The target is an RNA polymerase sigma factor from Bacteroidales.

Target sequence: MTREQFVKQVGREQAALRRFLTALCCGDSAEADDIAQETLIKAYLHSSQYDERGQFAAWLMKIAYRVFIDLHRRQKSRTELPIEKALMLQGDNRSDEAFRYQELHSALATLSEMMRTSILLYYMQGYQVKEIAGITDSSESAVRKQLSRGREELRHLLEK

Starting minibinder sequence: NDDDVSDEEVEEEMEETKEEIEKVKGRERVKIYKKFAKKYSSPKNREKTQKALYHAFFVSFLNP

Structure prediction before any mutation:
């Protein structure tokens, strides 16, 4: 893939990537933007290895997932939990629209990283189970379990 | 080109998209959302496309 082709494909996919990462980071837009930036740098550095027969969007999501996991493994040496971070961000936002996003971000924060990723890739990005398994480097069986458990947790948390 | 579309026009289409999402089930909701998000992909419309995304996501769990 040429540099010009890469820039064009990024231009088409960057908005979707950032929306995915914003949800994955439970509303922490600064963290999401940092991960997006590192993802695009790594994608560029490896763009000569991209298989043109695949889908650029899925390949980009795979890199983004790896960046997210690596960052959160480093953060696991700290005591801060995703739910605590989401609650702190909620304290800065008091509009009715921010309150609705607050509920969603809090619910996502209760999910494990794999469960949250699988749910977002399936329901937000529209990937099939086989594609999610490839993006997350896991089995289709594992993805199905994460989707089933994640659906049940989110339904319980989002019902009023 | 979504740079030439007014905020009011994007808002109106966002609300129509949310209504369309409520009328369908399952993964058809993702197709409707992605069509809207692709049409309005510039950074100025990020807030509205994020709202449509969250609406589709929310409805998928409350009304599968």
């Amino acid at each position: 893939m040429t540099r010009e082709q890469f820039v064009k494909q990024v231009g088409r996919e960057q908005a979707a990537l950032r929306r995915f990462l914003t949800a994955l980071c439970c509303g922490d837009s600064a963290e999401a933007d940092d991960i997006a930036q590192e993802t695009l740098i790594k994608a560029y550095l490896h763009s000569s290895q991209y298989d043109e027969r695949g889908q650029f969007a899925a390949w980009l999501m795979k890199i983004a997932y790896r960046v997210f996991i690596d960052l959160h493994r480093r953060q696991k040496s700290r005591t801060e939990l995703p739910i605590e971070k989401a609650l702190m961000l909620q304290g800065d936002n008091r509009s009715d629209e921010a309150f609705r996003y607050q509920e969603l971000h809090s619910a996502l924060a209760t999910l494990s990283e794999m469960m949250r990723t699988s749910i977002l890739l399936y329901y937000m990005q529209g990937y099939q189970v086989k594609e999610i398994a490839g993006i997350t480097d896991s089995s289709e069986s594992a993805v199905r379990k994460q989707l089933s458990r994640g659906r049940e947790e989110l339904r319980h948390l989002l019902e009023k | 080109n979504d740079d030439d579309v007014s905020d009011e026009e994007v808002e109106e289409e966002m609300e129509e998209t949310k209504e369309e999402i409520e009328k369908v089930k399952g993964r058809e909701r993702v197709k409707i959302y992605k069509k809207f998000a692709k049409k309005y992909s510039s950074p100025k419309n990020r807030e509205k496309t994020q709202k449509a995304l969250y609406h589709a996501f929310f409805v998928s769990f409350l009304n599968p």

All structures and outcomes here come from computation, and none is measured.

## Mutant 1

What happens to binding with phenylalanine in place of the binder's Tyr54?

It is predicted to fall sharply. Tyr54, on helix 3, nestles among target Ala23, Tyr101, Leu104, His105 and Met124 and hydrogen bonds to that histidine. Removing just its hydroxyl leaves no reliably modelled complex, which suggests that the bond matters.

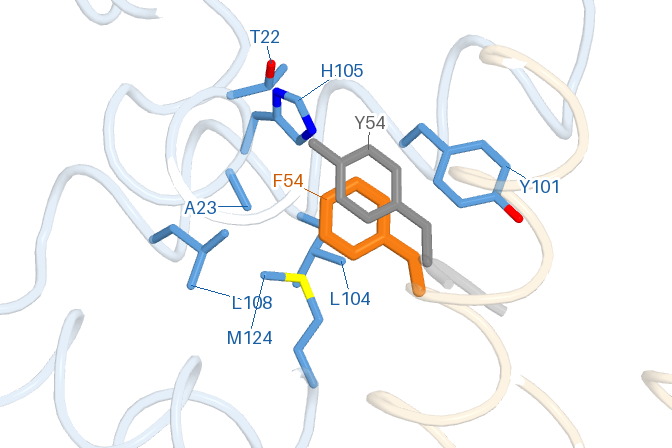
Phenylalanine (orange) in place of Tyr54 (gray), with target residues including His105 in blue. Throughout, dashed lines are the polar contacts of just the one model drawn; the text counts only contacts that most of the models share.

## Mutant 2

What consequence do glutamine in place of Tyr33, valine in place of Phe57 and tryptophan in place of Phe61 have for binding?

Predicted binding becomes much weaker. Tyr33, on helix 2, hydrogen bonds to target Arg19, while both helix 3 phenylalanines touch target Ile119, Tyr123 and Leu154. The mutant cannot be placed confidently, and no single replacement can be blamed.

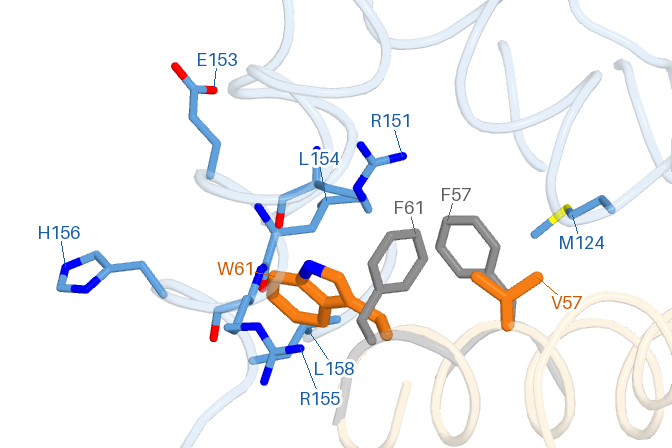
Trp61 and Val57 overlaid on the incumbent's pose, near target Met124 and Leu154.

## Mutant 3

Does the binder gain or lose affinity with isoleucine in place of Phe58?

It gains substantially in predicted affinity and becomes the incumbent. This helix 3 position trades target Leu158 for target Leu104. Binder Phe61 picks up the vacated leucine, and binder Arg27 gains a hydrogen bond to target Tyr122. The smaller, branched side chain may let the helix settle better.

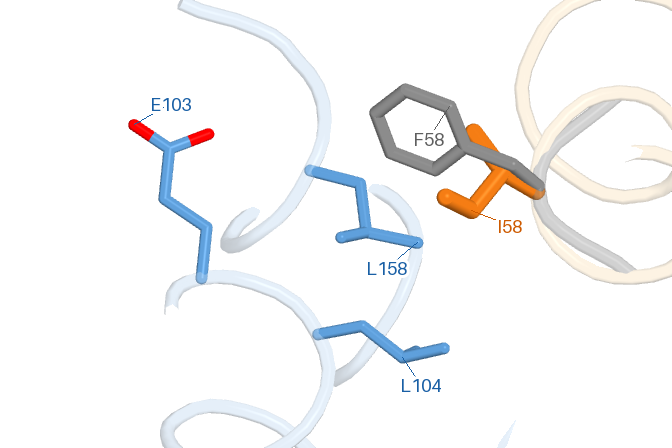
Isoleucine in place of Phe58, with target Leu104 and Leu158.

## Mutant 4

How would tryptophan in place of Thr49, histidine in place of Tyr54 and glutamine in place of His55 change engagement with the target?

Modelled engagement weakens greatly, leaving no dependable pose. In the incumbent's helix 3, Thr49 grazes target Arg19 and His55 hydrogen bonds to target Arg100. Losing Tyr54 may be explanation enough, though it is not isolated here.

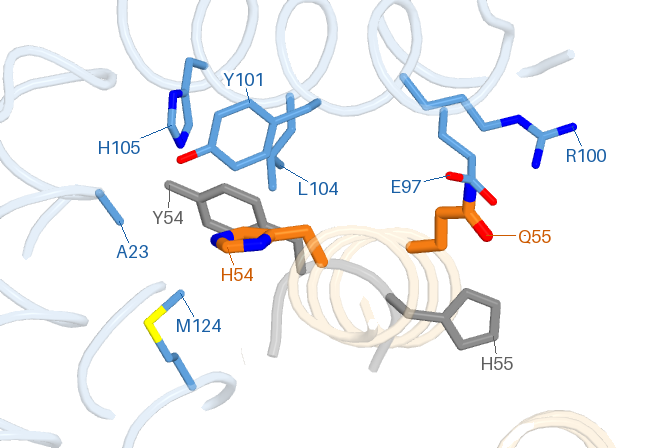
The His54 and Gln55 replacements, with target Arg100 and His105.

## Mutant 5

What happens to binding with leucine in place of Arg27, arginine in place of Gln50 and leucine in place of Ile58?

It is expected to drop steeply, and the mutant's placement is uncertain. Arg27, on helix 2, hydrogen bonds to target Tyr122 and the backbone of target Gly126 and Tyr127, which a leucine side chain cannot do. Gln50's bond to the target Arg19 backbone and Ile58's fit against target Leu104 may also suffer.

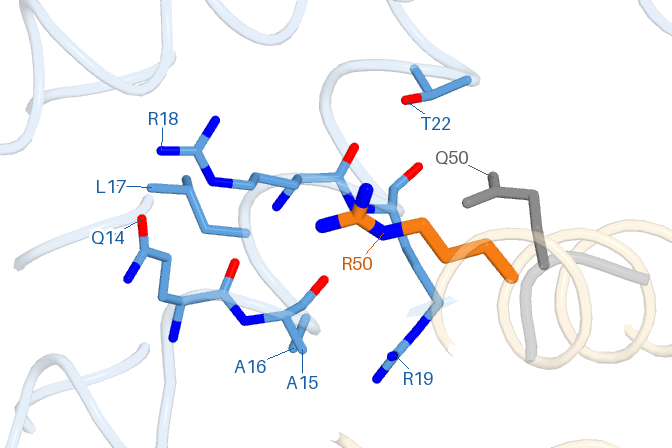
Arg50 overlaid on the incumbent's pose, near target Arg19 and Thr22.

## Mutant 6

What consequence do isoleucine in place of Tyr54 and valine in place of Leu62 have for binding?

Computed binding becomes far weaker, with no credible complex. Isoleucine lacks both the ring and the hydroxyl that Tyr54 offers target His105. Shortening Leu62, which rests against target Leu158 and Glu159, may add to the cost.

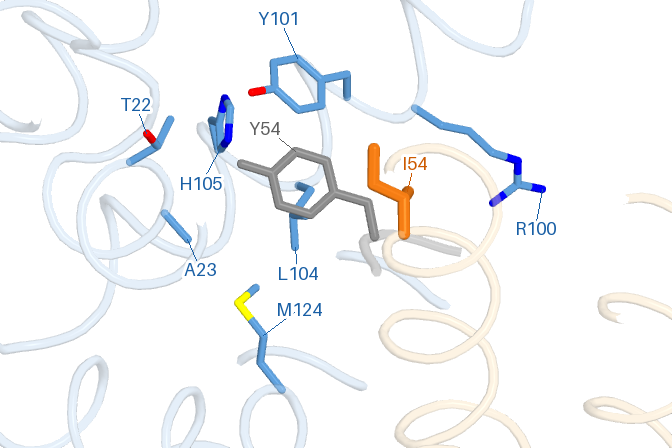
Isoleucine in place of Tyr54, with target Tyr101 and His105.

## Mutant 7

Is affinity gained or lost with methionine in place of Lys51 and isoleucine in place of Phe61?

The prediction is a gain, and both helix 3 replacements are kept. Met51 gives up lysine's salt bridge to target Glu97 but still touches it and target Tyr101, adding a backbone hydrogen bond with the latter. Ile61 stays against target Tyr123, Arg151 and Leu154, exchanges target Ile119 and Leu158 for Arg155, and adds a backbone hydrogen bond with target Arg151. Either replacement could account for the gain.

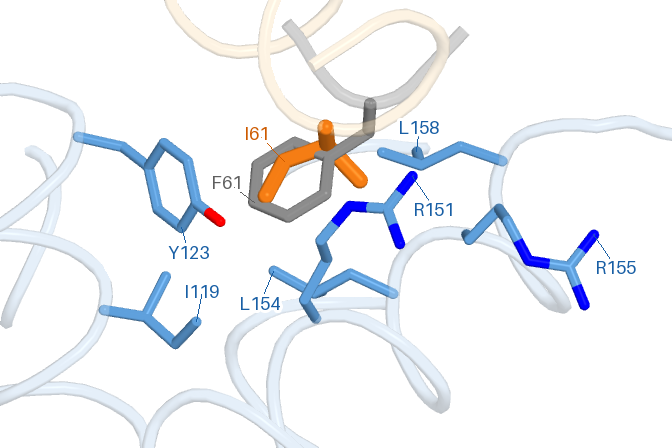
Isoleucine in place of Phe61, with target Tyr123, Arg151 and Arg155.

## Mutant 8

How would aspartate in place of Val5 and methionine in place of Arg46 change engagement?

They weaken it in the model. Binder position 5, in a loop, makes no lasting contact either way. On helix 3, Arg46 hydrogen bonds to target Thr22 and forms a salt bridge with target Asp33, whereas methionine only leans on target Arg19. The lost polar links plausibly explain the decline.

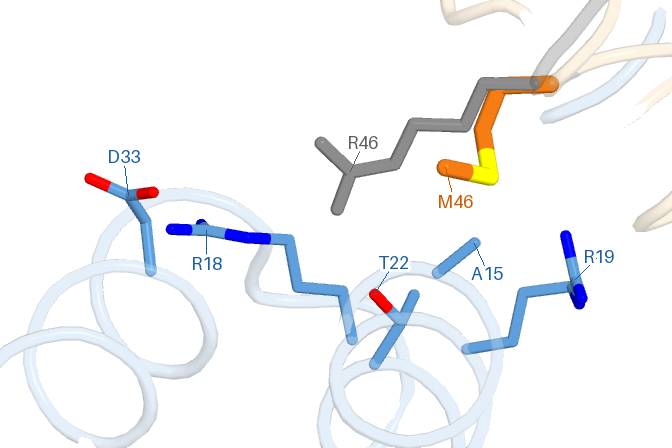
Methionine in place of Arg46, with target Arg19, Thr22 and Asp33.

## Mutant 9

What happens to binding with glutamine in place of Tyr54?

Predicted binding goes far down. Glutamine reaches target Arg100 and Tyr101, hydrogen bonding to the arginine's backbone, but abandons target Ala23, Leu104, His105 and Met124. Polarity alone apparently cannot substitute for tyrosine's shape.

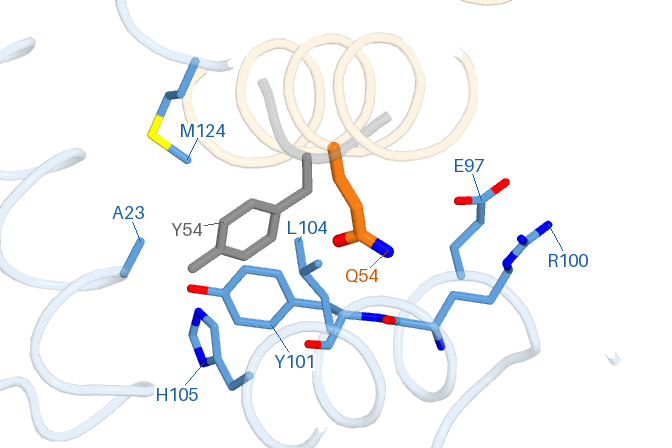
Glutamine in place of Tyr54, with target Arg100 and Tyr101.

## Mutant 10

What consequence do lysine in place of Gln50, alanine in place of Leu53 and isoleucine in place of Phe57 have for binding?

Predicted binding becomes stronger, making this the incumbent. Yet all three helix 3 positions lose contacts. Lys50 drops the bond to the target Arg19 backbone, Ala53 keeps that arginine but releases target Met124, and Ile57 retains only target Leu104, Tyr123 and Met124.

Meanwhile, binder Tyr33 now meets target Met124 and bonds to its backbone, and binder Thr49 bonds to target Arg19. Trimming bulk may make room for these neighbours.

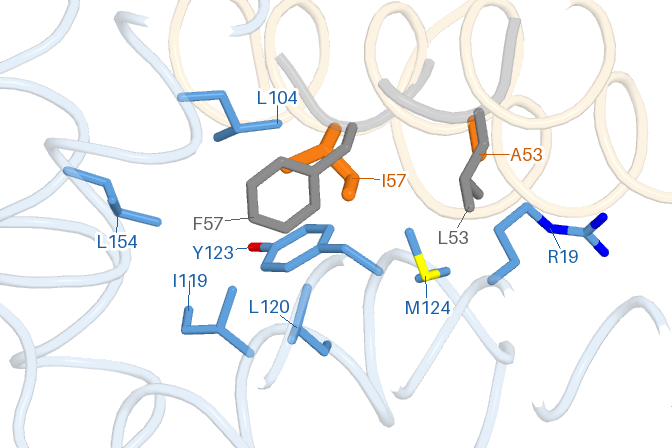
The Ile57 and Ala53 replacements, with target Arg19, Leu104 and Met124.

## Mutant 11

Does affinity rise or fall with isoleucine in place of both Lys34 and Arg46, and arginine in place of Tyr54?

Computed affinity falls heavily, and no trustworthy pose emerges. Removing Arg46 might ease repulsion from target Arg18, now nearby. However, the binder also surrenders Lys34's hydrogen bond to the target Gln125 backbone and Tyr54's close fit.

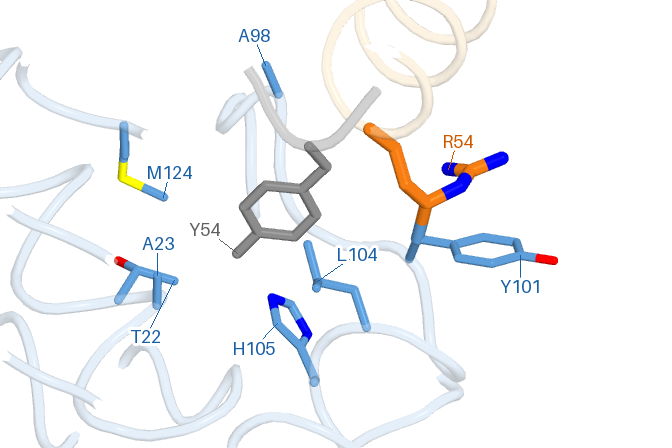
Arginine in place of Tyr54, with target Leu104 and His105.

## Mutant 12

How would tryptophan in place of Tyr33 and valine in place of Ile58 change engagement?

Engagement is predicted to weaken. Trp33 preserves the bond to the target Met124 backbone and adds contact with target Arg19. Val58 keeps target Leu104 while trading target Arg100 for Leu158. These exchanges do not clearly explain the loss.

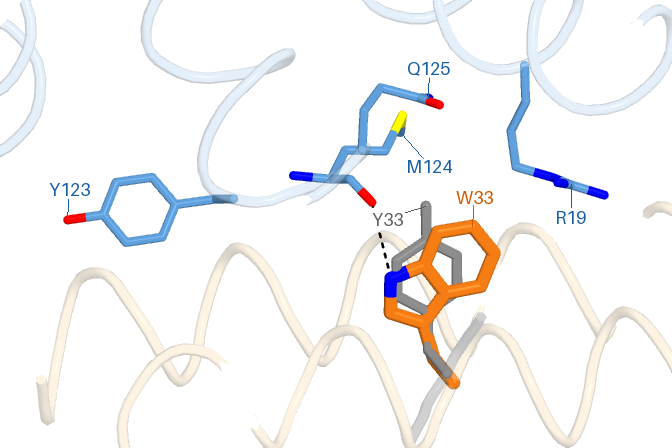
Tryptophan in place of Tyr33, with target Arg19 and Met124.

## Mutant 13

What happens to binding with methionine in place of Arg27, phenylalanine in place of Lys34 and tyrosine in place of Ile57?

It drops sharply in the prediction, leaving the pose unresolved. Nonpolar side chains cannot reproduce the hydrogen bonds from Arg27 and Lys34 to the target backbone around Gly126. Tyr57 may also crowd target Leu104, Tyr123 and Met124, where isoleucine fits.

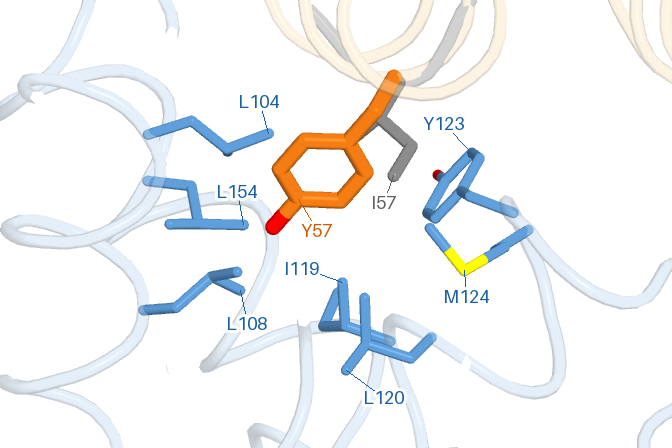
Tyr57 overlaid on the incumbent's pose, near target Leu104 and Tyr123.

## Mutant 14

What consequence does lysine in place of Glu47 have for binding?

Modelled binding becomes much weaker, with no convincing placement. Glu47, on helix 3, has no persistent target partner, so contacts do not explain this. The charge reversal might be unwelcome near an arginine-rich target surface.

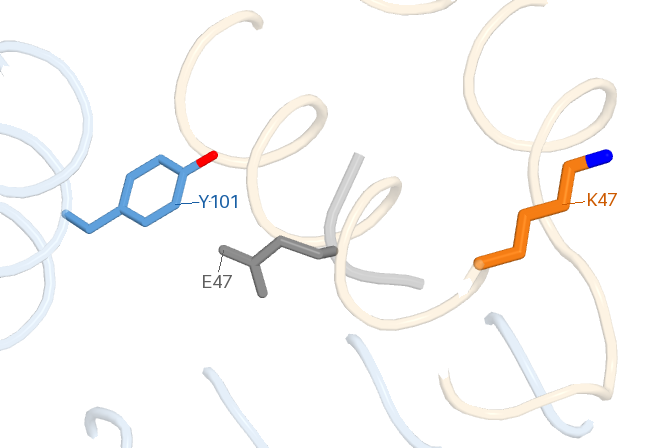
Lys47 overlaid on the incumbent's pose, near target Tyr101.

## Mutant 15

Is affinity gained or lost with methionine in place of Ala37, valine in place of Met51 and aspartate in place of Ile61?

A large loss is predicted, without a reliable complex. Ala37 only brushes target Arg19, and Met51 lies against target Glu97 and Tyr101. Ile61 touches target Leu154 and Leu158, where burying a charge could be costly despite neighbouring arginines, though aspartate is not tested alone.

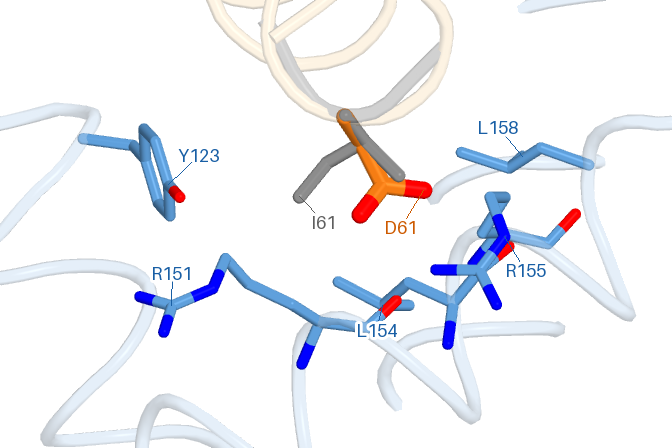
Asp61 overlaid on the incumbent's pose, near target Arg151 and Leu154.

## Mutant 16

How would alanine in place of Tyr33 change engagement?

Predicted engagement weakens severely, and the binder finds no settled position. A methyl group can neither cover target Met124 as the ring does nor hydrogen bond to its backbone, so those interactions appear important.

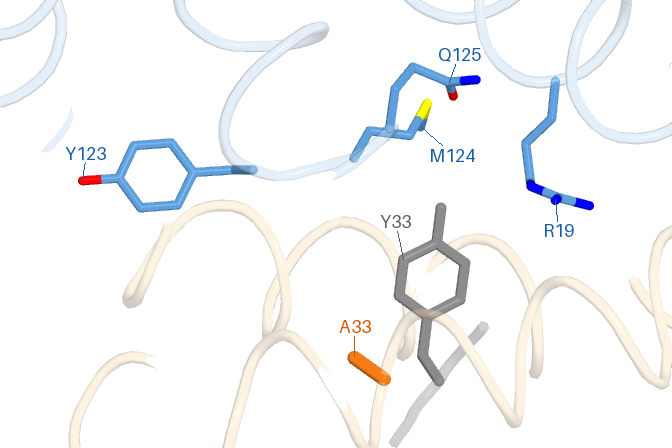
Ala33 overlaid on the incumbent's pose, near target Met124.

## Mutant 17

What happens to binding with tyrosine in place of Ala53 and isoleucine in place of Ser60?

It is expected to fall steeply, and the pose is doubtful. The small helix 3 residues Ala53 and Ser60 sit against target Arg19 and Tyr123, respectively. Added bulk at either could push the surfaces apart.

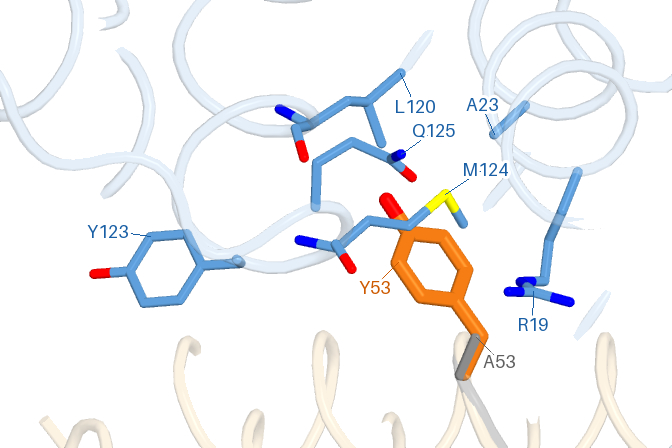
Tyr53 overlaid on the incumbent's pose, near target Arg19 and Met124.

## Mutant 18

What consequence do leucine in place of Lys18 and asparagine in place of Met51 have for binding?

Predicted binding is about unchanged, and the incumbent stays. Leu18, on helix 1, loses lysine's salt bridge to target Glu97, while Asn51 keeps only its packing against target Tyr101. The lost contacts may be dispensable, or offset as binder Ala53 reaches target Met124 and binder Ile58 reaches target Tyr101.

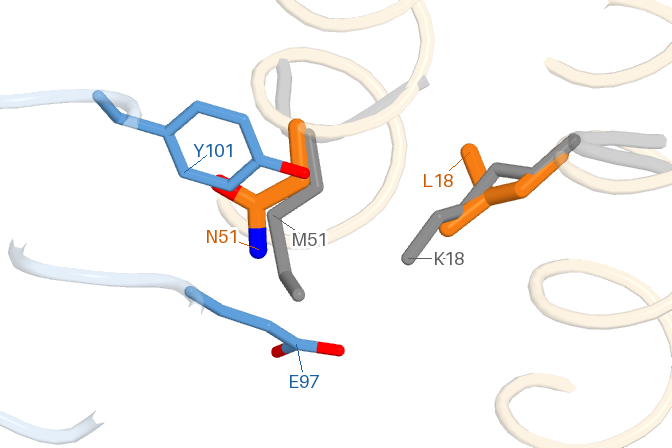
The Asn51 and Leu18 replacements, with target Glu97 and Tyr101.

## What the target wants

The best design is mutant 10, predicted to bind far better than the start. It carries Lys50, Met51, Ala53, Ile57, Ile58 and Ile61.

Final sequence: NDDDVSDEEVEEEMEETKEEIEKVKGRERVKIYKKFAKKYSSPKNREKTKMAAYHAIIVSILNP

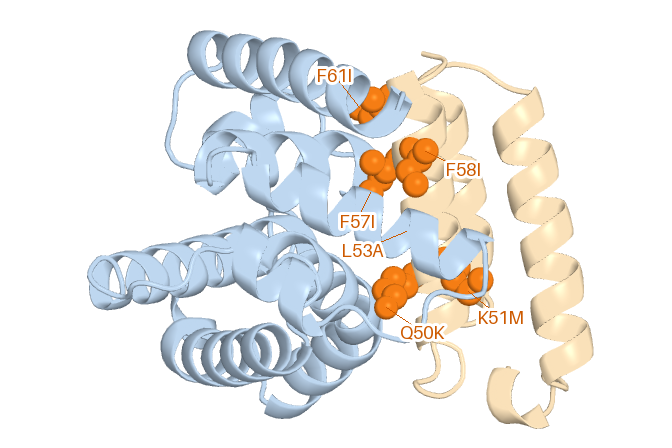
The final complex, with the target pale blue, the binder pale orange and the replaced side chains as orange spheres.

On binder helix 3, the predictions favor tyrosine at 54, supplying both a ring and a hydrogen bond to target His105. They favor isoleucine at 57, 58 and 61 against the nonpolar surface around target Leu104, Tyr123 and Leu154, with small residues at 53 and 60. Among the retained replacements, only Ile58 is tested alone.

On helix 2, they favor side chains that hydrogen bond to the target backbone: Tyr33 and, on evidence from combined replacements, Arg27 and Lys34.

They argue against replacing binder Tyr54, stripping the ring from Tyr33 or reversing the charge of Glu47 and, less certainly, against adding bulk at 53 or 60 or a negative charge at 61.